Designing a minibinder against a Bacillota phosphoribosyltransferase domain-containing protein

The target is a phosphoribosyltransferase domain-containing protein from Bacillota, and the sequence used may be just one domain of it.

Target sequence: MKILDLITHLLYPWKCVFCESVLKDTDICHECEKKLPYTVGDSAEQKFPFIDKCVSPLYYKDKVRTSVHRYKFGGCSAYSRRYGILMSDCVENNLDCRSVDVISWIPLSKKRLRQRGYDQARLIAEEISSKTGLPCRQLLQKVKNNGAQSLTRDAKQRRENVAGVYALCGQTDVSGLRILLVDDVVTTGATMSEAARILRKAGAKAVYGAALARHED

Starting binder, 90 residues: GNKPLNKAEKKEEKFLLRLIEALKRYLAKKEEEYRQAVQRYQDFIAAGGASEENEEYFIAKYGVPMALDRVIRAIIALVLAIKALITLRN

Co-folded model of the target and the binder:
């Protein structure tokens, strides 16, 4: 049905994940692919407490910032495909994937899951799992509402705001596992460090991080 | 002017009429989602919660233009289906 195909493309157009340009059959335009604020060399890597290495392919600015806002708040759940591609490349180039046993993610609260309709970190983690072949499962749940993390710039205050927020999911055993934690954006690393602390306390052998975007120093 | 439709054309007419009704329902759903998005944004602003650092603010703010885009695309889709029906009948 010719008219049905036309209507389907009209209701569900391909758009660039970063700049929203209308595209024929892909989710990133050539200009964005070339000009995104990529991390280079050592700047792809960060260390945080309890996390030996966290890797991020992009800086959190400009079109990356607005893209992430649409992903988190605008219902653009399909962005996880492109984000997963970028992060998988970054992980494979900057981590030894043979040293990772399982992928997991920083969990969203049930309230925010209902508001957003999807867990943004989970979708990315599942894409990375598909591309790397590494198993992916939920290891943590959010058990405490923390204060407005995005309103705080003080690293000490951010660590205090996240204390006790995460717990292992019931009947989860992480003893001896080397875990890759996934989130969408990393700033001070407070959220990842608290999640990693819980996993290390429960016996995890190593915890690494991956995020789509990091803040500039 | 309107013409008598053969058997194949009557089948196509029935398909287009069903498509138009489905698109009307789809449009109504997107219009309701848009009204709800606008209401959430207005409620949040009225409560004094606007801030670039507040996630609930961003859910409301980015939801409005995205819901509007879906309404506009649904309207265009409906117009195209109606045009196809008119063309078939002429």

The site on the target includes a helical stretch bearing Ile3, Leu4, Leu6, Ile7, Leu10 and Leu11, followed by a loop with Tyr12, Pro13 and Lys15. It extends across His69, Arg70 and Phe73 to Arg112, Gln115, Arg116 and Leu151. All structures and binding effects here are computed predictions, not experimental measurements.

Each design is made from the baseline, the best design so far, and compared with it. Mutations always refer to the binder.

What does L80T, in the binder's second helix, do?

Prediction: The modelled interface improves, and L80T enters the baseline. The leucine rests against target Leu6 alone, whereas the threonine meets Leu6, Ile7 and Leu10. A shorter side chain may let the helices sit closer here. The gain comes even though binder Leu19 loses touch with target Ile7 and binder Arg73 loses its hydrogen bond to the backbone of target Leu10.

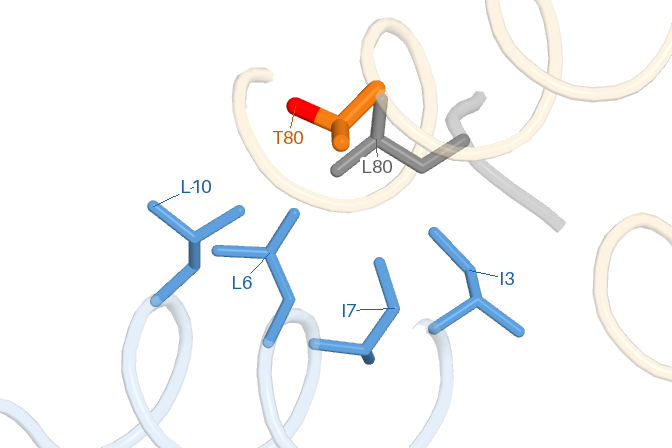
L80T is shown with the old side chain in gray, the new one in orange, and target Ile3, Leu6, Ile7 and Leu10 in blue. Only one of the repeated predictions is pictured each time, with dashes for its possible hydrogen bonds; some don't hold up in repeat predictions, and the text doesn't count them.

How does E55D, early in the second helix, fare?

Prediction: The design ranks about level, so the baseline stays. Aspartate is one carbon shorter than glutamate but has the same charge. Both lie against target Phe73 and Arg112 and form salt bridges with Arg112 and Arg116, so either acid appears to serve in this setting.

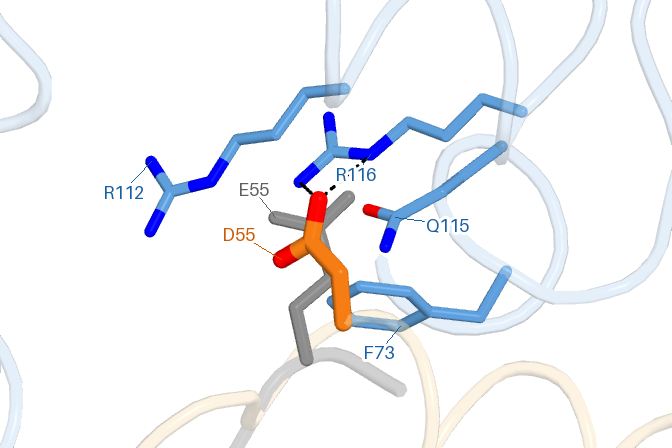
E55D is shown with target Phe73, Arg112, Gln115 and Arg116.

What about E52V, in the loop between the binder's helices?

Prediction: Predicted affinity is essentially unchanged, and the mutation is not kept. The glutamate only grazes target Leu151, and the valine finds no lasting partner, suggesting that this position contributes little. Elsewhere, binder Met66 reaches target Arg70 and binder Arg70 hydrogen-bonds to the backbone of target Gly74, without a net benefit.

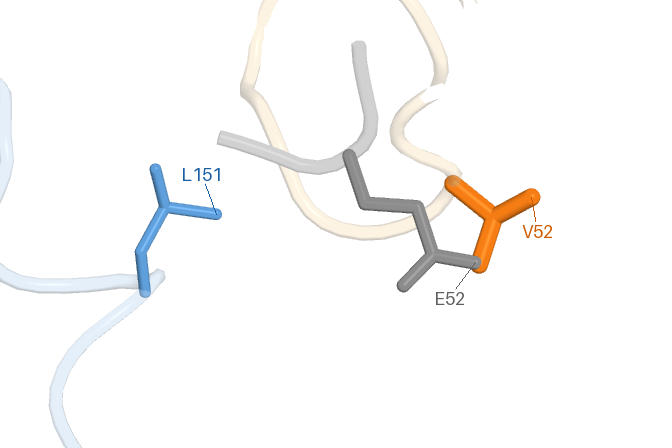
E52V is shown beside target Leu151.

What happens when E52R in that loop is paired with R73E in the second helix?

Prediction: There is a large predicted loss, and both are dropped. The binder can no longer be placed reliably, so its new contacts are unknown. In the baseline, binder Glu52 brushes target Leu151, while binder Arg73 lies against target Pro13, near the positive Lys15. An acid might look like a better neighbor for that lysine, but this design offers no support for the idea. Either charge reversal, or both, could be responsible.

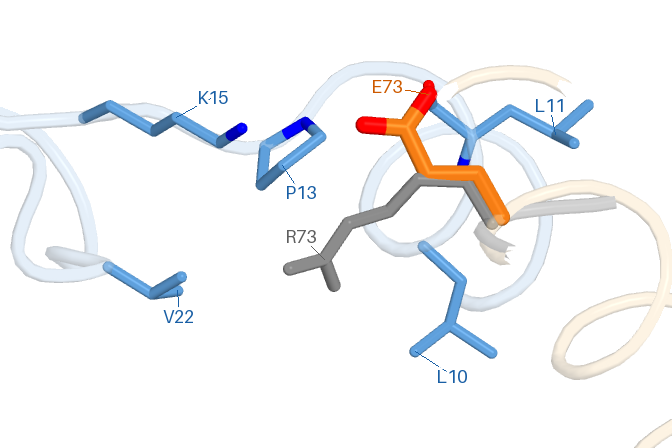
R73E, with the variant overlaid on the earlier pose, is shown among target Leu10, Leu11, Pro13, Lys15 and Val22.

How do Y26F in the first helix and E52W in the loop compare with the baseline?

Prediction: They come out about even, and neither is carried forward. Phenylalanine keeps the ring contact with target Leu11 but lacks the hydroxyl that hydrogen-bonds to target Tyr12. Tryptophan, like the glutamate, only skims target Leu151. Binder Asn54 and Met66 gain contacts with target Leu151 and Arg70, respectively, while binder Asp69 loses its salt bridge to target Lys15. These shifts may offset one another.

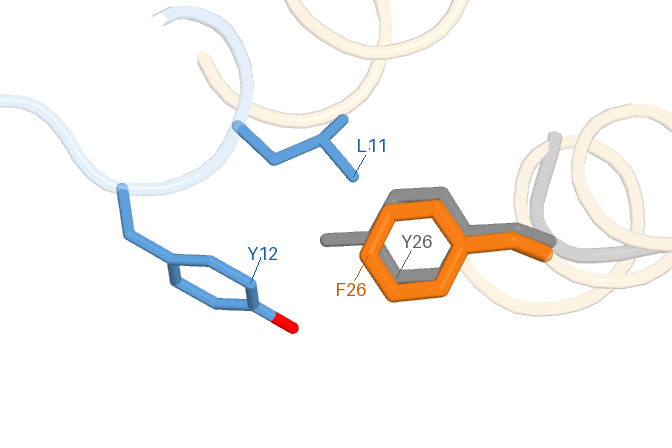
Y26F, with the old binder overlaid on the new pose, is shown beside target Leu11 and Tyr12.

What follows from E53D in the loop together with G63A in the second helix?

Prediction: This design comes out ahead, and both mutations join the baseline. The contacts do not explain why: Asp53 touches target Leu151 more lightly than the glutamate does, and neither residue at position 63 engages the target consistently. Alanine generally favors a helix more than glycine does and may steady the binder, but neither mutation is tested alone.

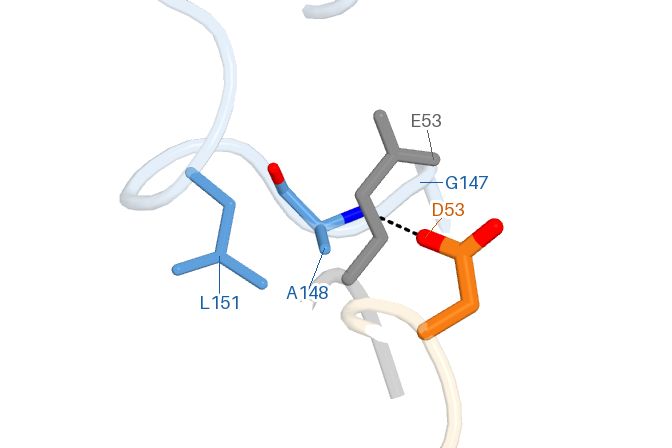
E53D is shown with target Gly147, Ala148 and Leu151.

What is the effect of P4K, in a loop near the binder's N terminus, with T80I in the second helix?

Prediction: The modelled interface deteriorates, and the baseline stands. Position 4 has no lasting contact with the target either way. Isoleucine at 80 keeps target Leu6 but trades Ile7 and Leu10 for Ile3. Binder Leu19 regains target Ile7, but binder Tyr26 loses its hydrogen bond to target Tyr12, and binder Arg73 parts from target Leu11. As with leucine, the extra bulk at 80 may shift the helix, although an effect of P4K cannot be excluded.

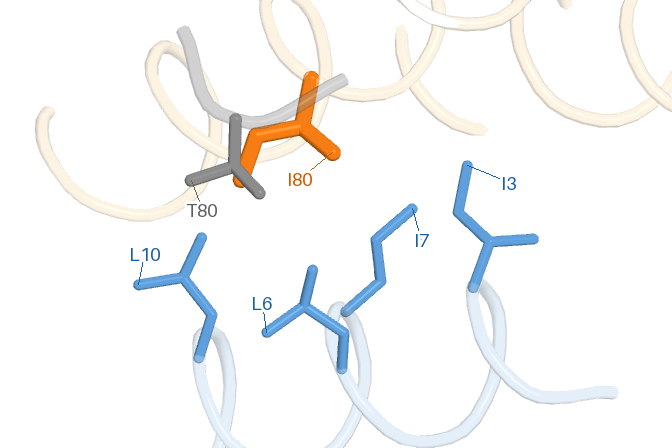
T80I is shown against target Ile3, Leu6, Ile7 and Leu10.

Where does I59Y, in the second helix, rank?

Prediction: It ranks alongside the baseline, and Ile59 stays. Tyrosine preserves the contacts with target Phe73 and Gln115, and also touches and hydrogen-bonds to Arg116. The added bond may only repay the cost of taking polar groups out of water.

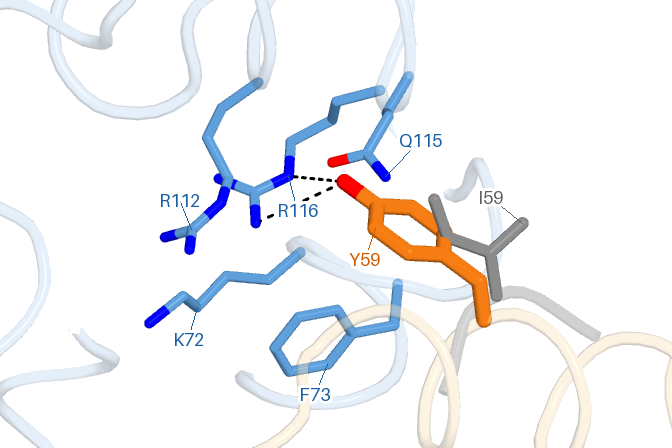
I59Y is shown with target Lys72, Phe73, Arg112, Gln115 and Arg116.

What comes of L19R in the first helix plus E52L in the loop?

Prediction: The design ranks far worse and is set aside. No dependable placement on the target emerges. In the baseline, binder Leu19 sits against target Ile3, while Glu52 has no regular partner. Since valine and tryptophan are tolerated at 52, the likelier cause is the charged arginine facing a hydrophobic helix, though the pair does not isolate it.

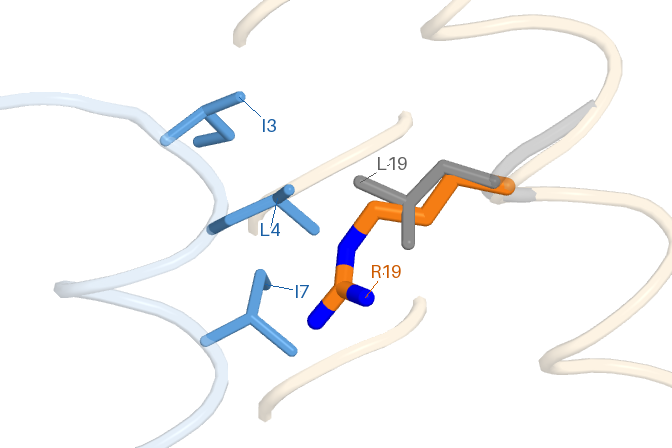
L19R, with the variant overlaid on the earlier pose, is shown beside target Ile3, Leu4 and Ile7.

How does the design respond to I59M and Y62Q, both in the second helix?

Prediction: Predicted affinity is lower, so neither is kept. Binder Tyr62 hydrogen-bonds to target His69 and lies across His69, Arg70 and Phe73, whereas glutamine only grazes Arg70. Methionine at 59 keeps target Phe73 but loses Gln115. Binder Glu55 also loses its packing against target Arg112 and its salt bridge to Arg116, and binder Phe58 leaves target Phe73. Removing the broad aromatic ring plausibly loosens this patch, but I59M may share the blame.

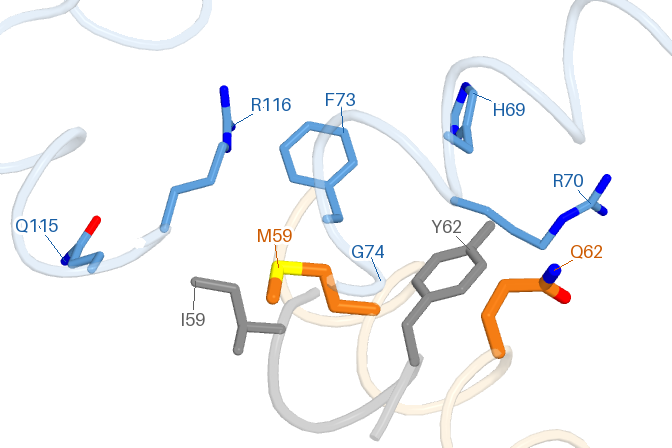
Y62Q and I59M are shown with target His69, Arg70, Phe73, Gly74, Gln115 and Arg116.

What does E55D do on the present baseline?

Prediction: This time there is a predicted gain, and Asp55 is kept. The salt bridges to target Arg112 and Arg116 persist, while the side chain exchanges its contact with Phe73 for one with Gln115. The baseline has acquired E53D and G63A since the earlier test, and these may position the helix so that the shorter acid fits better. The value of a mutation can depend on the sequence around it.

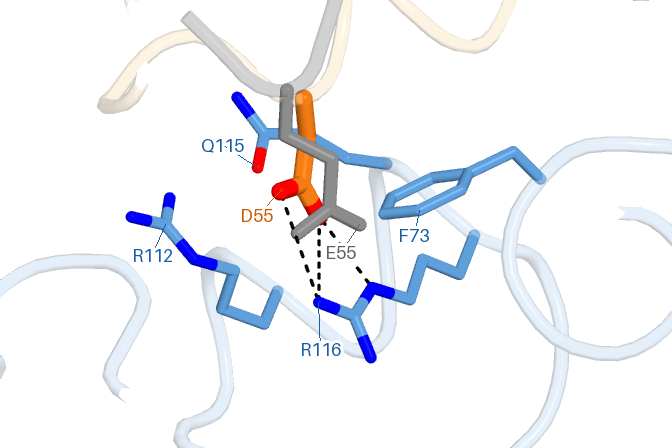
E55D is shown among target Phe73, Arg112, Gln115 and Arg116.

What if D55E is combined with R73A, both in the second helix?

Prediction: The pair comes out behind, and the baseline holds. Glutamate keeps the salt bridges but moves from target Gln115 back to Phe73, undoing the previous step. Alanine at 73 retains target Leu11 but not the arginine's contacts with Leu10 and Pro13. Binder Tyr26 loses its hydrogen bond to target Tyr12, and binder Asp69 ends up near the like-charged target Glu20. Because D55E alone is already unfavorable here, the cost of R73A is uncertain.

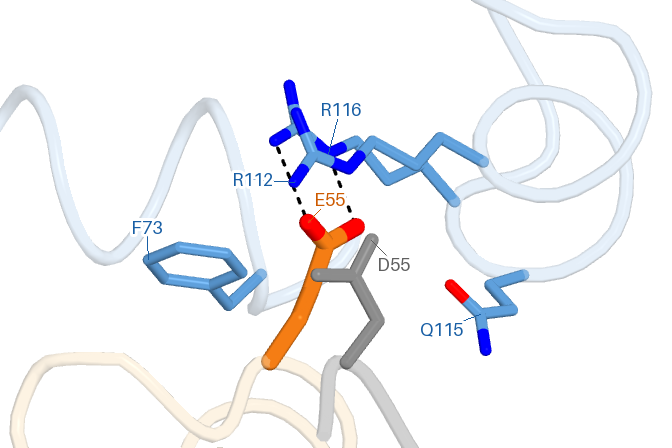
D55E is shown with target Phe73, Arg112, Gln115 and Arg116.

How does Y26H, in the first helix, turn out?

Prediction: The ranking hardly moves, and Tyr26 remains. Tyrosine leans on target Leu11 and hydrogen-bonds to Tyr12, while the smaller histidine only brushes them. Binder Arg73 also comes near the positive target Lys15. Together with the phenylalanine variant, this suggests that the hydrogen bond is dispensable.

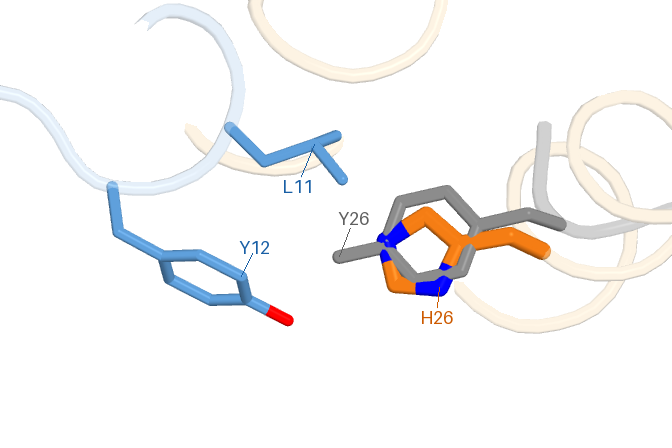
Y26H is shown beside target Leu11 and Tyr12.

What results from F58M and A84M, toward opposite ends of the second helix?

Prediction: Predicted affinity is higher, and both enter the baseline. Methionine at 58 contacts target Phe73, as the phenylalanine does. At 84, alanine scarcely reaches target Ile3, whereas methionine settles against Ile3 and Leu6. Binder Glu12 and Leu19 pick up target Ile3 and Ile7, respectively, and binder Met66 shifts from target Gly74 to Cys76. Meanwhile, binder Ile76 loses target Leu10 and binder Thr80 loses target Leu6. Fuller coverage of the hydrophobic helix near Ile3 may explain the gain, but the credit belongs to the pair.

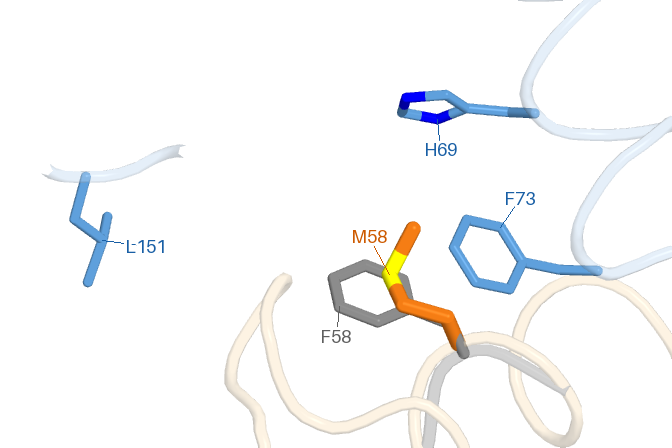
F58M is shown with target His69, Phe73 and Leu151.

What do R40K and A47K, in the first helix, do?

Prediction: The modelled interface is about as good as before, and neither is adopted. Neither position holds a contact with the target before or after, and lysine is generally comfortable in a helix, which fits the neutral result.

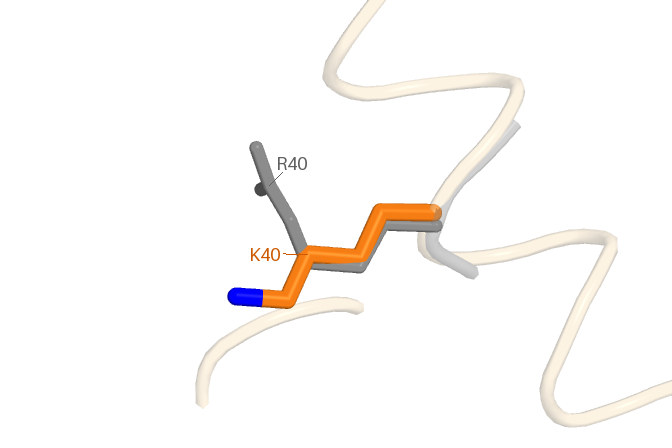
R40K is shown with no target residue near enough to draw.

The best design overall carries E53D, E55D, F58M, G63A, L80T and A84M. It ranks far better than the start, and its interface is predicted with confidence.

Final sequence: GNKPLNKAEKKEEKFLLRLIEALKRYLAKKEEEYRQAVQRYQDFIAAGGASEDNDEYMIAKYAVPMALDRVIRAIIALVTAIKMLITLRN

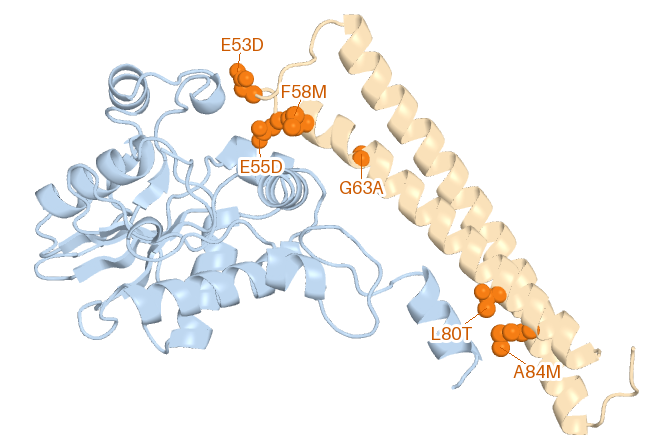
The whole final complex is shown with the target in pale blue, the binder in pale orange, and side chains that differ from the start as orange spheres.

What does this target want from a binder?

The predictions favor a largely nonpolar surface against the target helix from Ile3 to Leu11, supplied by binder Phe15, Leu16, Leu19, Leu23, Ala77 and Met84. Within it, position 80 does best with the compact threonine, while 26 accepts several ring-bearing side chains. Around target His69 and Phe73, they favor an aromatic Tyr62 supported by hydrophobic side chains at 58 and 59. Target Arg112 and Arg116 call for an acid at 55, preferably aspartate once binder Asp53 and Ala63 are present. Binder Asp69 pairs with target Lys15, and the long binder Arg73 covers target Leu11 and Pro13.

The predictions argue against a positive charge at 19, an acid at 73, leucine or isoleucine at 80, and losing the ring at 62, although most of these warnings come from paired mutations. The changes tried at 40, 47 and 52 offer no predicted benefit.